# Side-chain substitutions in a nanobody against a mitochondrial translocase subunit

Target, a mitochondrial import inner membrane translocase subunit from Eurotiomycetidae (possibly a single domain): MDQSLDVSKLSDADKKELSQHLQNESQKAAIQQNVHHLADTCWKKCITSKITSGRLDKNEEACASNCVDRWMDTNLAVLKHLETLQRQ

Starting nanobody, numbered sequentially rather than by an antibody scheme: QVQLVESGGRLVQTGGSLRLSCAASGDTSSINMVGWFRQAPGKEREFVAAIALIGGRTYYADSVAGRFTISRDNAKNTVALQMNSLKPEDTAIYYCAALVGFNLDDKKLYWGQGTQVTVSS

Computed backbone of the complex, before any changes:
């Protein structure tokens, strides 16, 4: 990738537009990283035997769905309870 | 560090509608969930609604279910709370909160300073 662009020569309006774009791309990347991390965590927990058909069996699907749900429920529980601790 | 700014609170009549917004800035890349809480004078702060940024799942307190809708507004790092069919008991300071961190030991909660909602008879 050619990185010869000199940011210092951009107008103030162009700098603001570039900054907003970079923030949006950073947020998208962070969301994707968390999705990959969650998928890896749940895969390792739920897929313990070799995949022979390219599909998860019903127990593996249920485990993976439960794993994601538990992570989401944990986030909600922490959000509700951690507010008390962080008021200090 | 994450900074949160609530906006949109004002005086409205019973049965009216109001839309609150929560704008996030700073190190917003690790936010996993945004929630709204409220606190009336002399009462404990209570949970109102939350939205997960992965998957978009929403959660509501029983007292607001069916009347309030939490949503994420595009790529501007804002979360909105649409409040319909407002009642006097919805009068409170409304705070947004952002949960960051993936693992339990990394989790941290950031708070805004609040926006006043007053519902008159």
């Amino acid at each position: 990738m050619d990185q010869s662009l000199d940011v210092s020569k951009l107008s103030d309006a162009d700098k603001k537009e570039l900054s907003q774009h970079l923030q949006n791309e950073s947020q998208k990347a962070a969301i994707q990283q968390n999705v990959h991390h969650l998928a890896d965590t749940c895969w390792k927990k739920c897929i313990t035997s070799k995949i022979t058909s390219g599909r998860l069996d019903k127990n593996e699907e249920a485990c993976a769905s439960n794993c994601v749900d538990r992570w989401m429920d944990t986030n909600l529980a922490v959000l509700k309870h951690l507010e008390t601790l962080q008021r200090q | 560090q994450v900074q949160l700014v609530e906006s949109g609170g004002r005086l409205v009549q019973t049965g009216g509608s109001l839309r609150l917004s929560c704008a996030a800035s700073g190190d917003t890349s690790s936010i996993n969930m945004v929630g709204w809480f409220r606190q009336a004078p002399g009462k404990e702060r209570e949970f109102v609604a939350a939205i997960a940024l992965i998957g978009g799942r929403t959660y509501y307190a029983d007292s607001v279910a069916g009347r309030f809708t939490i949503s994420r507004d595009n790529a501007k790092n804002t979360v909105a709370l649409q409040m319909n069919s407002l009642k006097p008991e919805d009068t409170a300071i409304y705070y947004c909160a952002a949960l960051v961190g993936f693992n339990l030991d990394d989790k941290k909660l950031y708070w805004g300073q609040g926006t006043q909602v007053t519902v008159s008879s």

The site lay on the target's helices, where hydrophobic Val35, Trp71, Met72, Leu76, Val78 and Leu79 mixed with polar Asn34, Asp69, Asn75 and Glu83. The nanobody met it with all three binding loops (CDR1 to CDR3) and part of its framework. Every structure and outcome here was computed, and no binding was measured.

## Trial 1: valine 34 to isoleucine, alanine 52 to valine, leucine 109 to tyrosine

This variant was predicted to bind more weakly than the starting design, which was kept. No reliable pose emerged. Binder Val34 had no steady contact and Ala52 only grazed target Met72, but Leu109 in CDR3 had packed against target Leu79, Leu82 and Glu83, where a tyrosine ring may have fitted poorly.

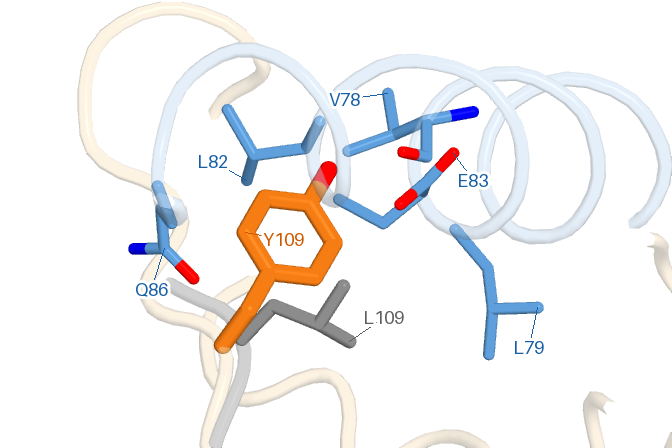
Leucine 109 to tyrosine, overlaid on the earlier pose near target Leu79, Leu82 and Glu83, with the old side chain gray, the new one orange and the target blue. In every panel, a dashed line is a polar contact in that particular model; a bond that most other predictions lack is treated as absent in the text.

## Trial 2: threonine 28 to arginine, alanine 52 to isoleucine, leucine 53 to serine

These substitutions were predicted to tighten binding and were carried forward. In CDR2, Ile52 packed against target Trp71, Met72 and Asn75, plausibly filling space that alanine had left empty. Binder Arg28 only brushed target Gln23, and Ser53 made no steady contact. The nanobody's framework also gained contacts with target Glu83 and Arg87, so the credit could not be assigned to one residue.

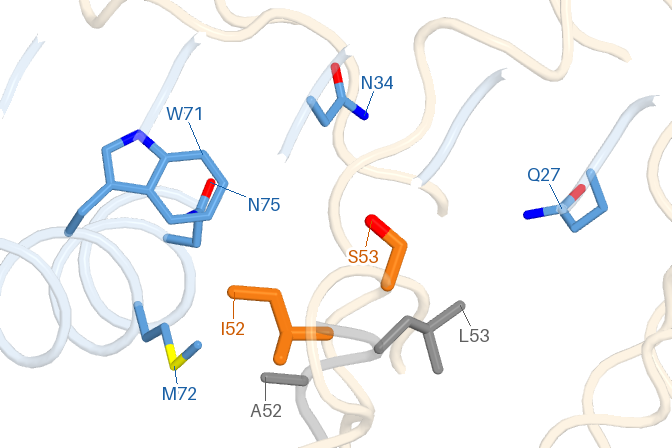
Alanine 52 to isoleucine and leucine 53 to serine, with target Gln27, Trp71, Met72 and Asn75.

## Trial 3: glycine 35 to arginine, tyrosine 59 to serine

The result was expected to be a much weaker binder than the best design so far, and its placement was uncertain. Binder Tyr59 had hydrogen-bonded to target Asp73 and packed on Leu76, a reach that serine lacks. Arginine at binder position 35 may also have put bulk and charge beside hydrophobic target Leu79.

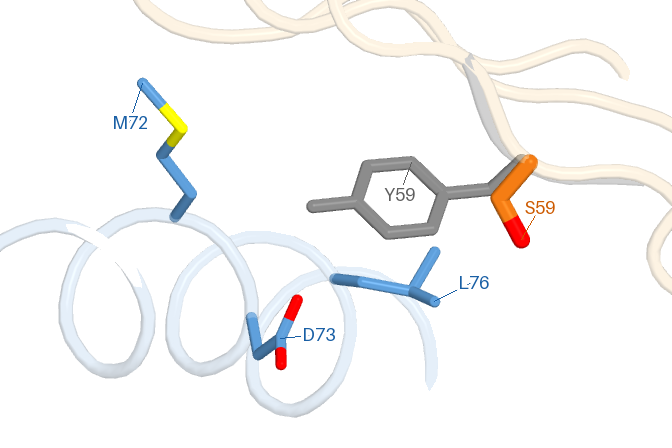
Tyrosine 59 to serine, overlaid on the earlier pose beside target Met72, Asp73 and Leu76.

## Trial 4: asparagine 32 to tyrosine, leucine 99 to phenylalanine, phenylalanine 102 to methionine

Predicted binding weakened sharply, and no dependable complex was obtained. Binder Asn32 had hydrogen-bonded to target Asn34, Leu99 had rested on target Asn75, Val78 and Leu79, and Phe102 on target His37, Leu38 and Trp71. Reshaping any of these side chains could have disturbed the fit.

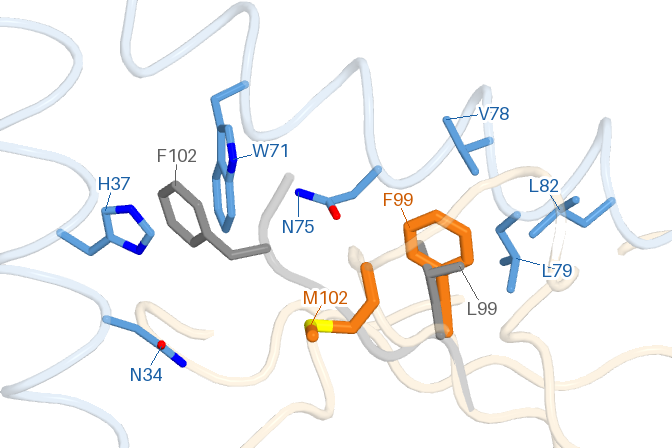
Phenylalanine 102 to methionine and leucine 99 to phenylalanine, overlaid on the earlier pose near target His37, Trp71 and Val78.

## Trial 5: methionine 33 to isoleucine, alanine 97 to tyrosine, asparagine 103 to glutamate

This combination was expected to be a far weaker binder and could not be placed with confidence. Binder Met33 had lain against target Asn75, Leu76 and Leu79, which shorter, branched isoleucine might not reproduce. Binder Ala97 and Asn103 had only grazed target Leu79 and His37 respectively, though a tyrosine at 97 may have lacked room.

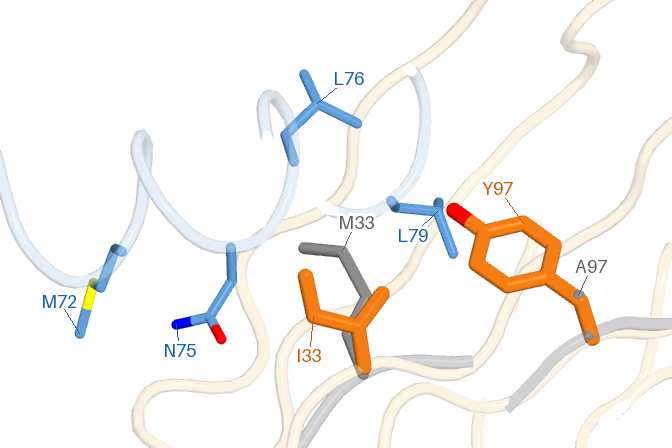
Methionine 33 to isoleucine and alanine 97 to tyrosine, overlaid on the earlier pose near target Asn75, Leu76 and Leu79.

## Trial 6: aspartate 105 to glutamate, lysine 107 to alanine

The variant was predicted to bind more tightly and became the best design so far. Local contacts did not explain this: binder position 105 had no steady partner before or after, and Ala107 gave up the lysine's hydrogen bond to target Asn75 and packing on Val78. The gains appeared in CDR1, where Arg28 hydrogen-bonded to target Gln23 and Asn24 and Ser29 packed on target Ser26, suggesting a small shift in pose.

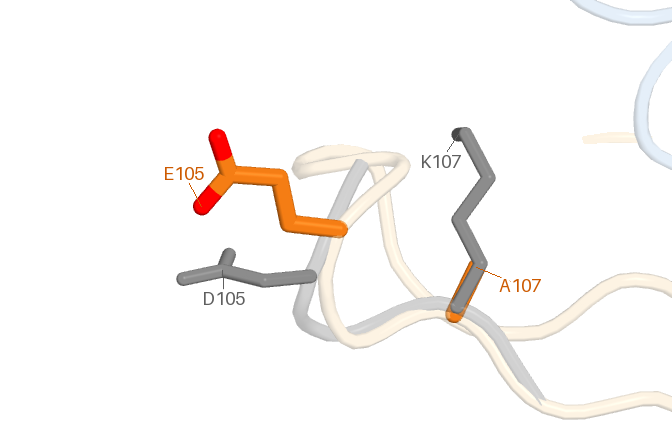
Lysine 107 to alanine and aspartate 105 to glutamate, with the old binder overlaid on the new pose and no target residue near enough to draw.

## Trial 7: serine 29 to tyrosine, isoleucine 52 to leucine, leucine 109 to methionine

Much weaker binding was predicted. Binder Tyr29 packed on target Asn24 and Lys28 instead of Ser26, and neighboring Arg28 lost its hydrogen bonds, perhaps displaced by the ring. Binder Leu52 no longer reached target Trp71, nor did Met109 reach target Gln86.

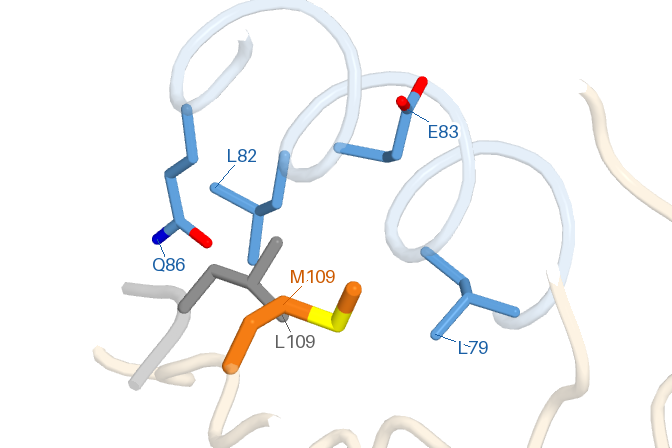
Leucine 109 to methionine, with target Leu79, Leu82, Glu83 and Gln86.

## Trial 8: serine 29 to phenylalanine, alanine 50 to leucine, isoleucine 54 to valine, arginine 57 to isoleucine

This set was predicted to bind far more weakly, with no trustworthy pose. Isoleucine could not preserve the salt bridge from binder Arg57 to target Asp69. Binder positions 29 and 50 gained bulk near target Ser26 and Leu76 respectively, while position 54, which had packed on target Asn34, Val35 and Trp71, lost a little.

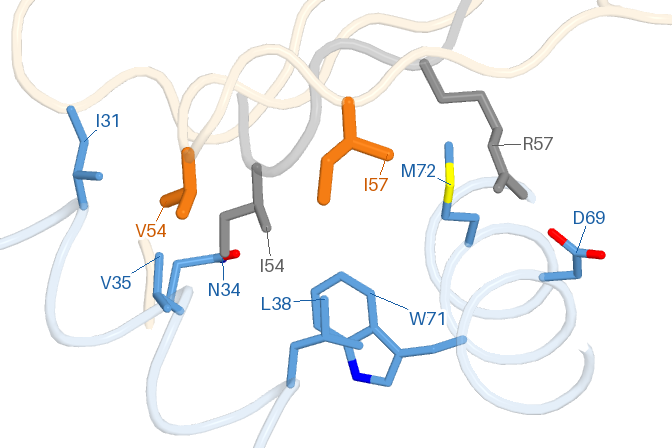
Isoleucine 54 to valine and arginine 57 to isoleucine, with target Val35, Asp69, Trp71 and Met72.

## Trial 9: isoleucine 52 to valine, serine 53 to glycine, isoleucine 54 to tyrosine

These CDR2 substitutions gave what was expected to be a much weaker binder. Val52 kept only target Met72, Gly53 lost the packing that serine had by then made on target Ile31, and Tyr54 exchanged target Val35 for Leu38. CDR1 also lost its hold on target Gln23, Asn24 and Ser26, suggesting that the effect spread between loops.

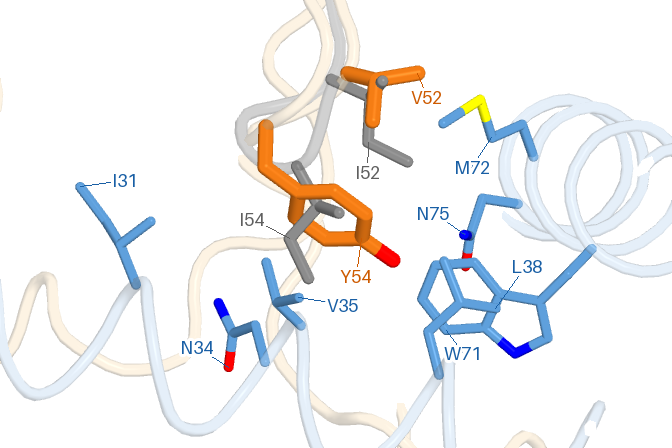
Isoleucine 54 to tyrosine and isoleucine 52 to valine, with target Val35, Leu38, Trp71 and Met72.

## Trial 10: serine 29 to leucine, serine 53 to glycine, leucine 104 to phenylalanine, leucine 109 to phenylalanine

Predicted affinity fell steeply, and the pose was unresolved. Binder Leu104 had packed on target Thr74, Asn75 and Val78, and Leu109 farther along that helix, where rigid rings may have fitted less well. The binder also lost the serines that had touched target Ser26 and Ile31.

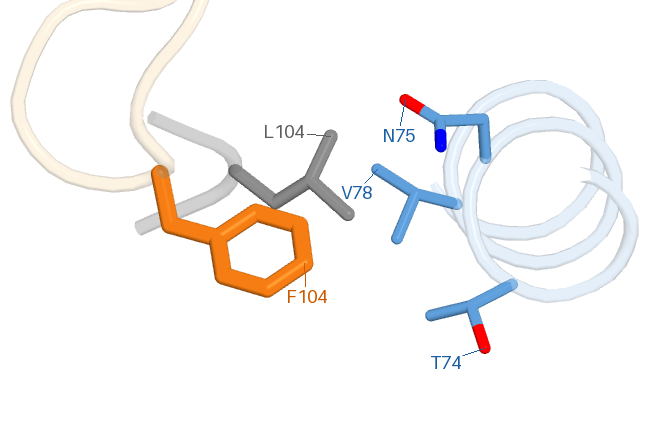
Leucine 104 to phenylalanine, overlaid on the earlier pose beside target Thr74, Asn75 and Val78.

## Trial 11: leucine 99 to isoleucine, leucine 109 to isoleucine

The pair was predicted to bind much more weakly and yielded no reliable pose. Binder Leu99 had only lightly touched the target around Val78, whereas Leu109 had packed from target Leu79 to Gln86. Isoleucine matches leucine in size but branches nearer the backbone, so shape probably mattered at one or both positions.

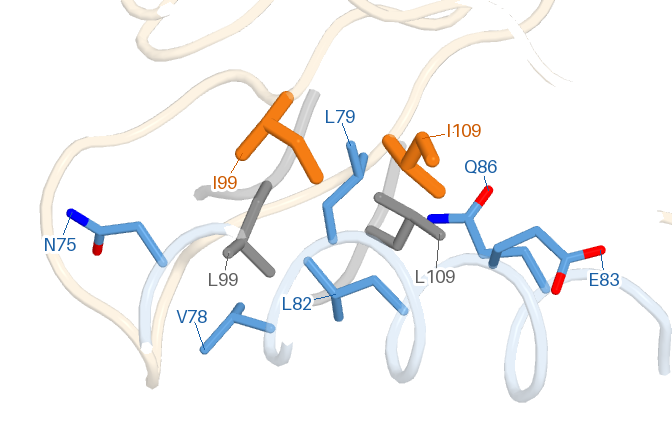
Leucine 109 to isoleucine and leucine 99 to isoleucine, with target Val78, Leu79, Leu82 and Glu83.

## Trial 12: serine 29 to glycine, serine 53 to proline, isoleucine 54 to methionine, arginine 57 to serine

A far weaker binder was expected, and its position remained uncertain. Binder Ser57 lacked the charge to pair with target Asp69. Glycine and proline may also have altered the backbones of CDR1 and CDR2, while Met54 replaced a branched side chain that had fitted against target Val35 and Trp71.

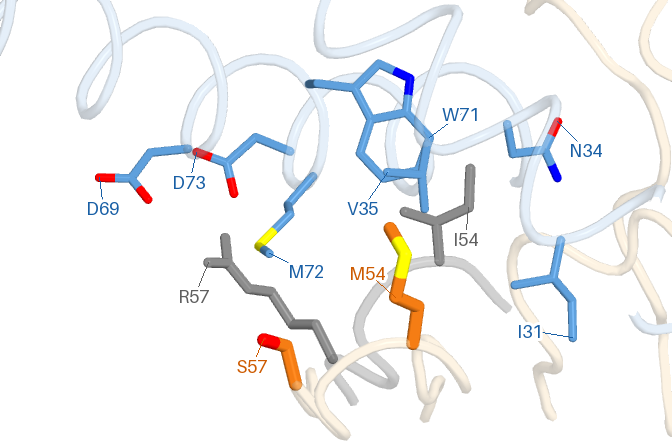
Isoleucine 54 to methionine and arginine 57 to serine, with target Val35, Asp69 and Trp71.

## Trial 13: serine 29 to threonine, methionine 33 to glutamine, isoleucine 54 to valine, glycine 55 to leucine

This variant was expected to be a stronger binder and replaced the best design so far. In CDR1, Thr29 kept target Ser26 and added a hydrogen bond to Gln23, while Gln33 hydrogen-bonded to the backbone of target Asn75 and still packed on Leu79. In CDR2, Val54 retained isoleucine's partners, and Leu55 covered target Val35 and Met72, where glycine had scarcely touched. These gains apparently outweighed binder Ile52 losing target Trp71 and Asn75.

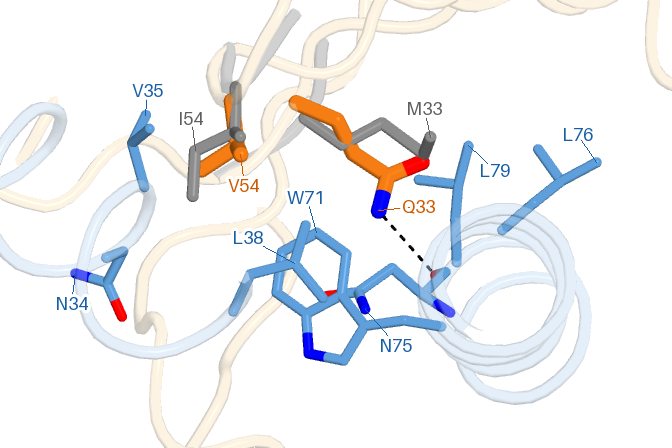
Isoleucine 54 to valine and methionine 33 to glutamine, with target Val35, Trp71, Asn75 and Leu79.

## Trial 14: isoleucine 52 to leucine, phenylalanine 102 to leucine

Binding was predicted to be much weaker. Binder Phe102 had by now settled on target Ala30, Ile31 and Asn34, whereas Leu102 only grazed target Asn34 and Asn75. Binder Leu52 added a contact with target Asn75, but Val54 and Leu55 both came away from target Val35, suggesting a looser grip on that helix.

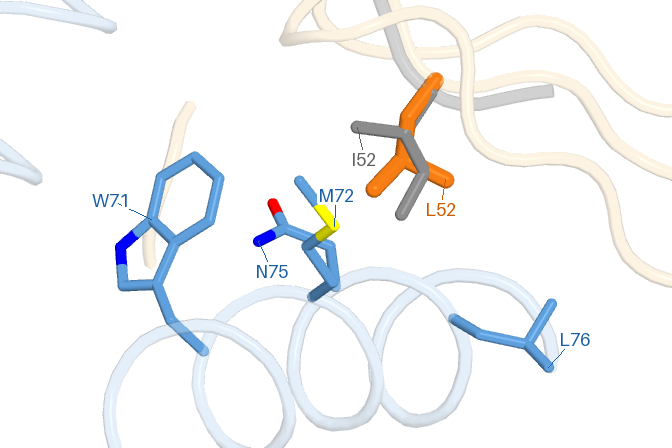
Isoleucine 52 to leucine, with target Trp71, Met72, Asn75 and Leu76.

## Trial 15: glycine 56 to serine, aspartate 106 to glutamate

Predicted binding was essentially unchanged, and the substitutions were not kept. Neither binder position made steady contact with the target before or after, consistent with their tolerance of modest changes.

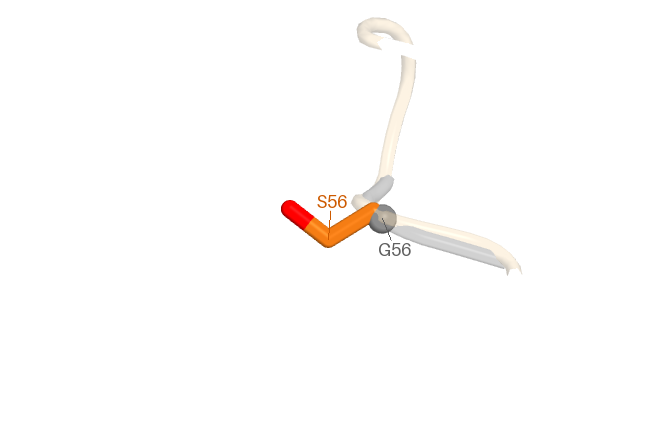
Glycine 56 to serine, with no target residue near enough to draw.

## Trial 16: valine 54 to tyrosine, tyrosine 59 to histidine, leucine 99 to isoleucine, phenylalanine 102 to threonine

The variant was predicted to bind far more weakly, without a dependable pose. Binder Tyr59 had hydrogen-bonded to target Met72 and Asp73 and packed on Leu76, a span probably beyond histidine. The other substitutions reshaped packing on target Val35, Val78 and Ile31, so no single cause stood out.

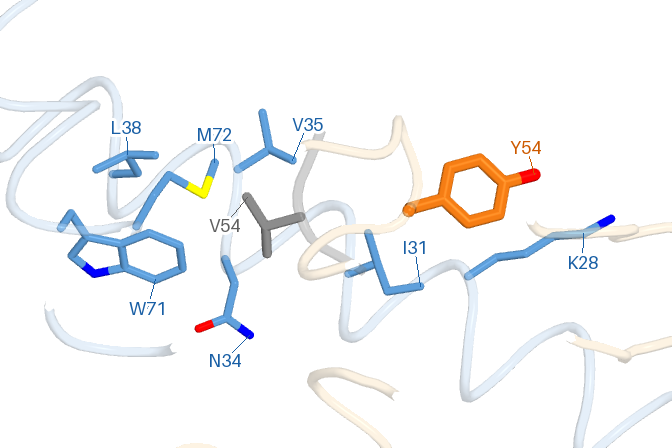
Valine 54 to tyrosine, overlaid on the earlier pose near target Asn34, Val35 and Trp71.

## Trial 17: threonine 29 to isoleucine, serine 53 to arginine, valine 54 to isoleucine, tyrosine 59 to methionine

This design was expected to be a much weaker binder and was not confidently placed. The binder lost the hydroxyl groups of Thr29 and Tyr59, residues that had hydrogen-bonded to target Gln23 and Asp73 respectively, and Arg53 may have crowded target Ile31. Binder Ile54, accommodated earlier, seemed a less likely cause.

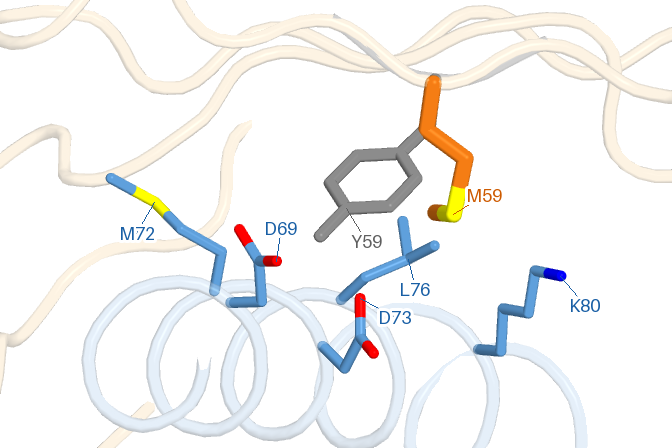
Tyrosine 59 to methionine, overlaid on the earlier pose near target Met72, Asp73 and Leu76.

## Trial 18: leucine 55 to isoleucine, leucine 99 to tyrosine

Here the predicted affinity dropped greatly, leaving no reliable pose. Binder Leu55 had packed on target Val35 and Met72, and Leu99 on target Val78 and Leu79. Different branching at 55 or a polar ring at 99 could have spoiled these hydrophobic fits.

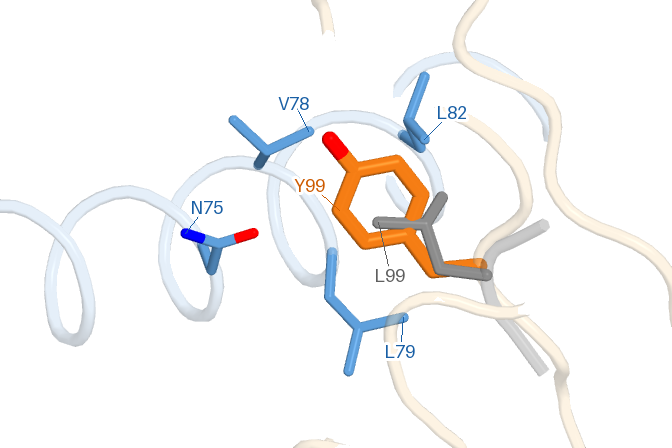
Leucine 99 to tyrosine, overlaid on the earlier pose near target Val78, Leu79 and Leu82.

## The resulting design and the target's preferences

The best design overall combined the substitutions of trials 2, 6 and 13. It had a confidently modelled interface and was predicted to bind far more tightly than the starting nanobody.

Final sequence: QVQLVESGGRLVQTGGSLRLSCAASGDRTSINQVGWFRQAPGKEREFVAAIISVLGRTYYADSVAGRFTISRDNAKNTVALQMNSLKPEDTAIYYCAALVGFNLEDAKLYWGQGTQVTVSS

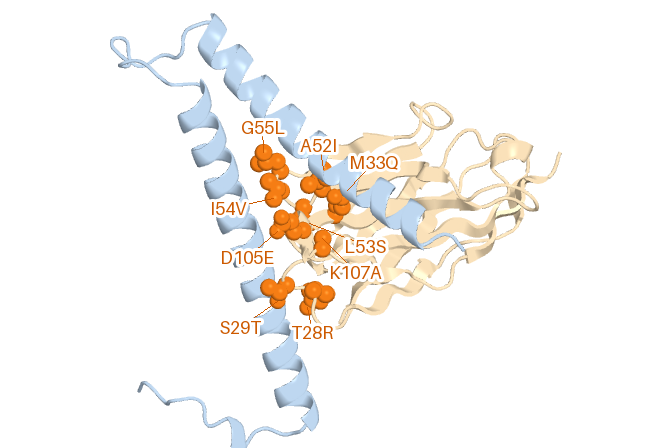
The final complex, with the target pale blue, the binder pale orange and side chains that differ from the start as orange spheres.

The predictions favored a hydrophobic core of closely matched shape. Binder Ile52, Val54 and Leu55 together covered target Val35, Trp71 and Met72, and aromatic Phe102 lay on target Ile31. Binder leucines 99, 104 and 109, with framework Phe37, Phe47 and Trp111, followed the target helix from Asn75 to Gln86.

Around this core they favored specific polar partners: binder Arg57 for target Asp69, Tyr59 for target Asp73, Asn32 and Gln33 for target Asn75, and Arg28 and Thr29 for the target's glutamine-rich stretch near Gln23. Framework Glu44 and Arg45 paired with target Arg87 and Glu83 respectively.

The predictions disfavored large side chains at binder position 29, tyrosine at 54, and replacement of Arg57, Tyr59, Leu99, Phe102 or Leu109, even by similar residues. Because every trial combined substitutions, these preferences remain inferences from recurring patterns.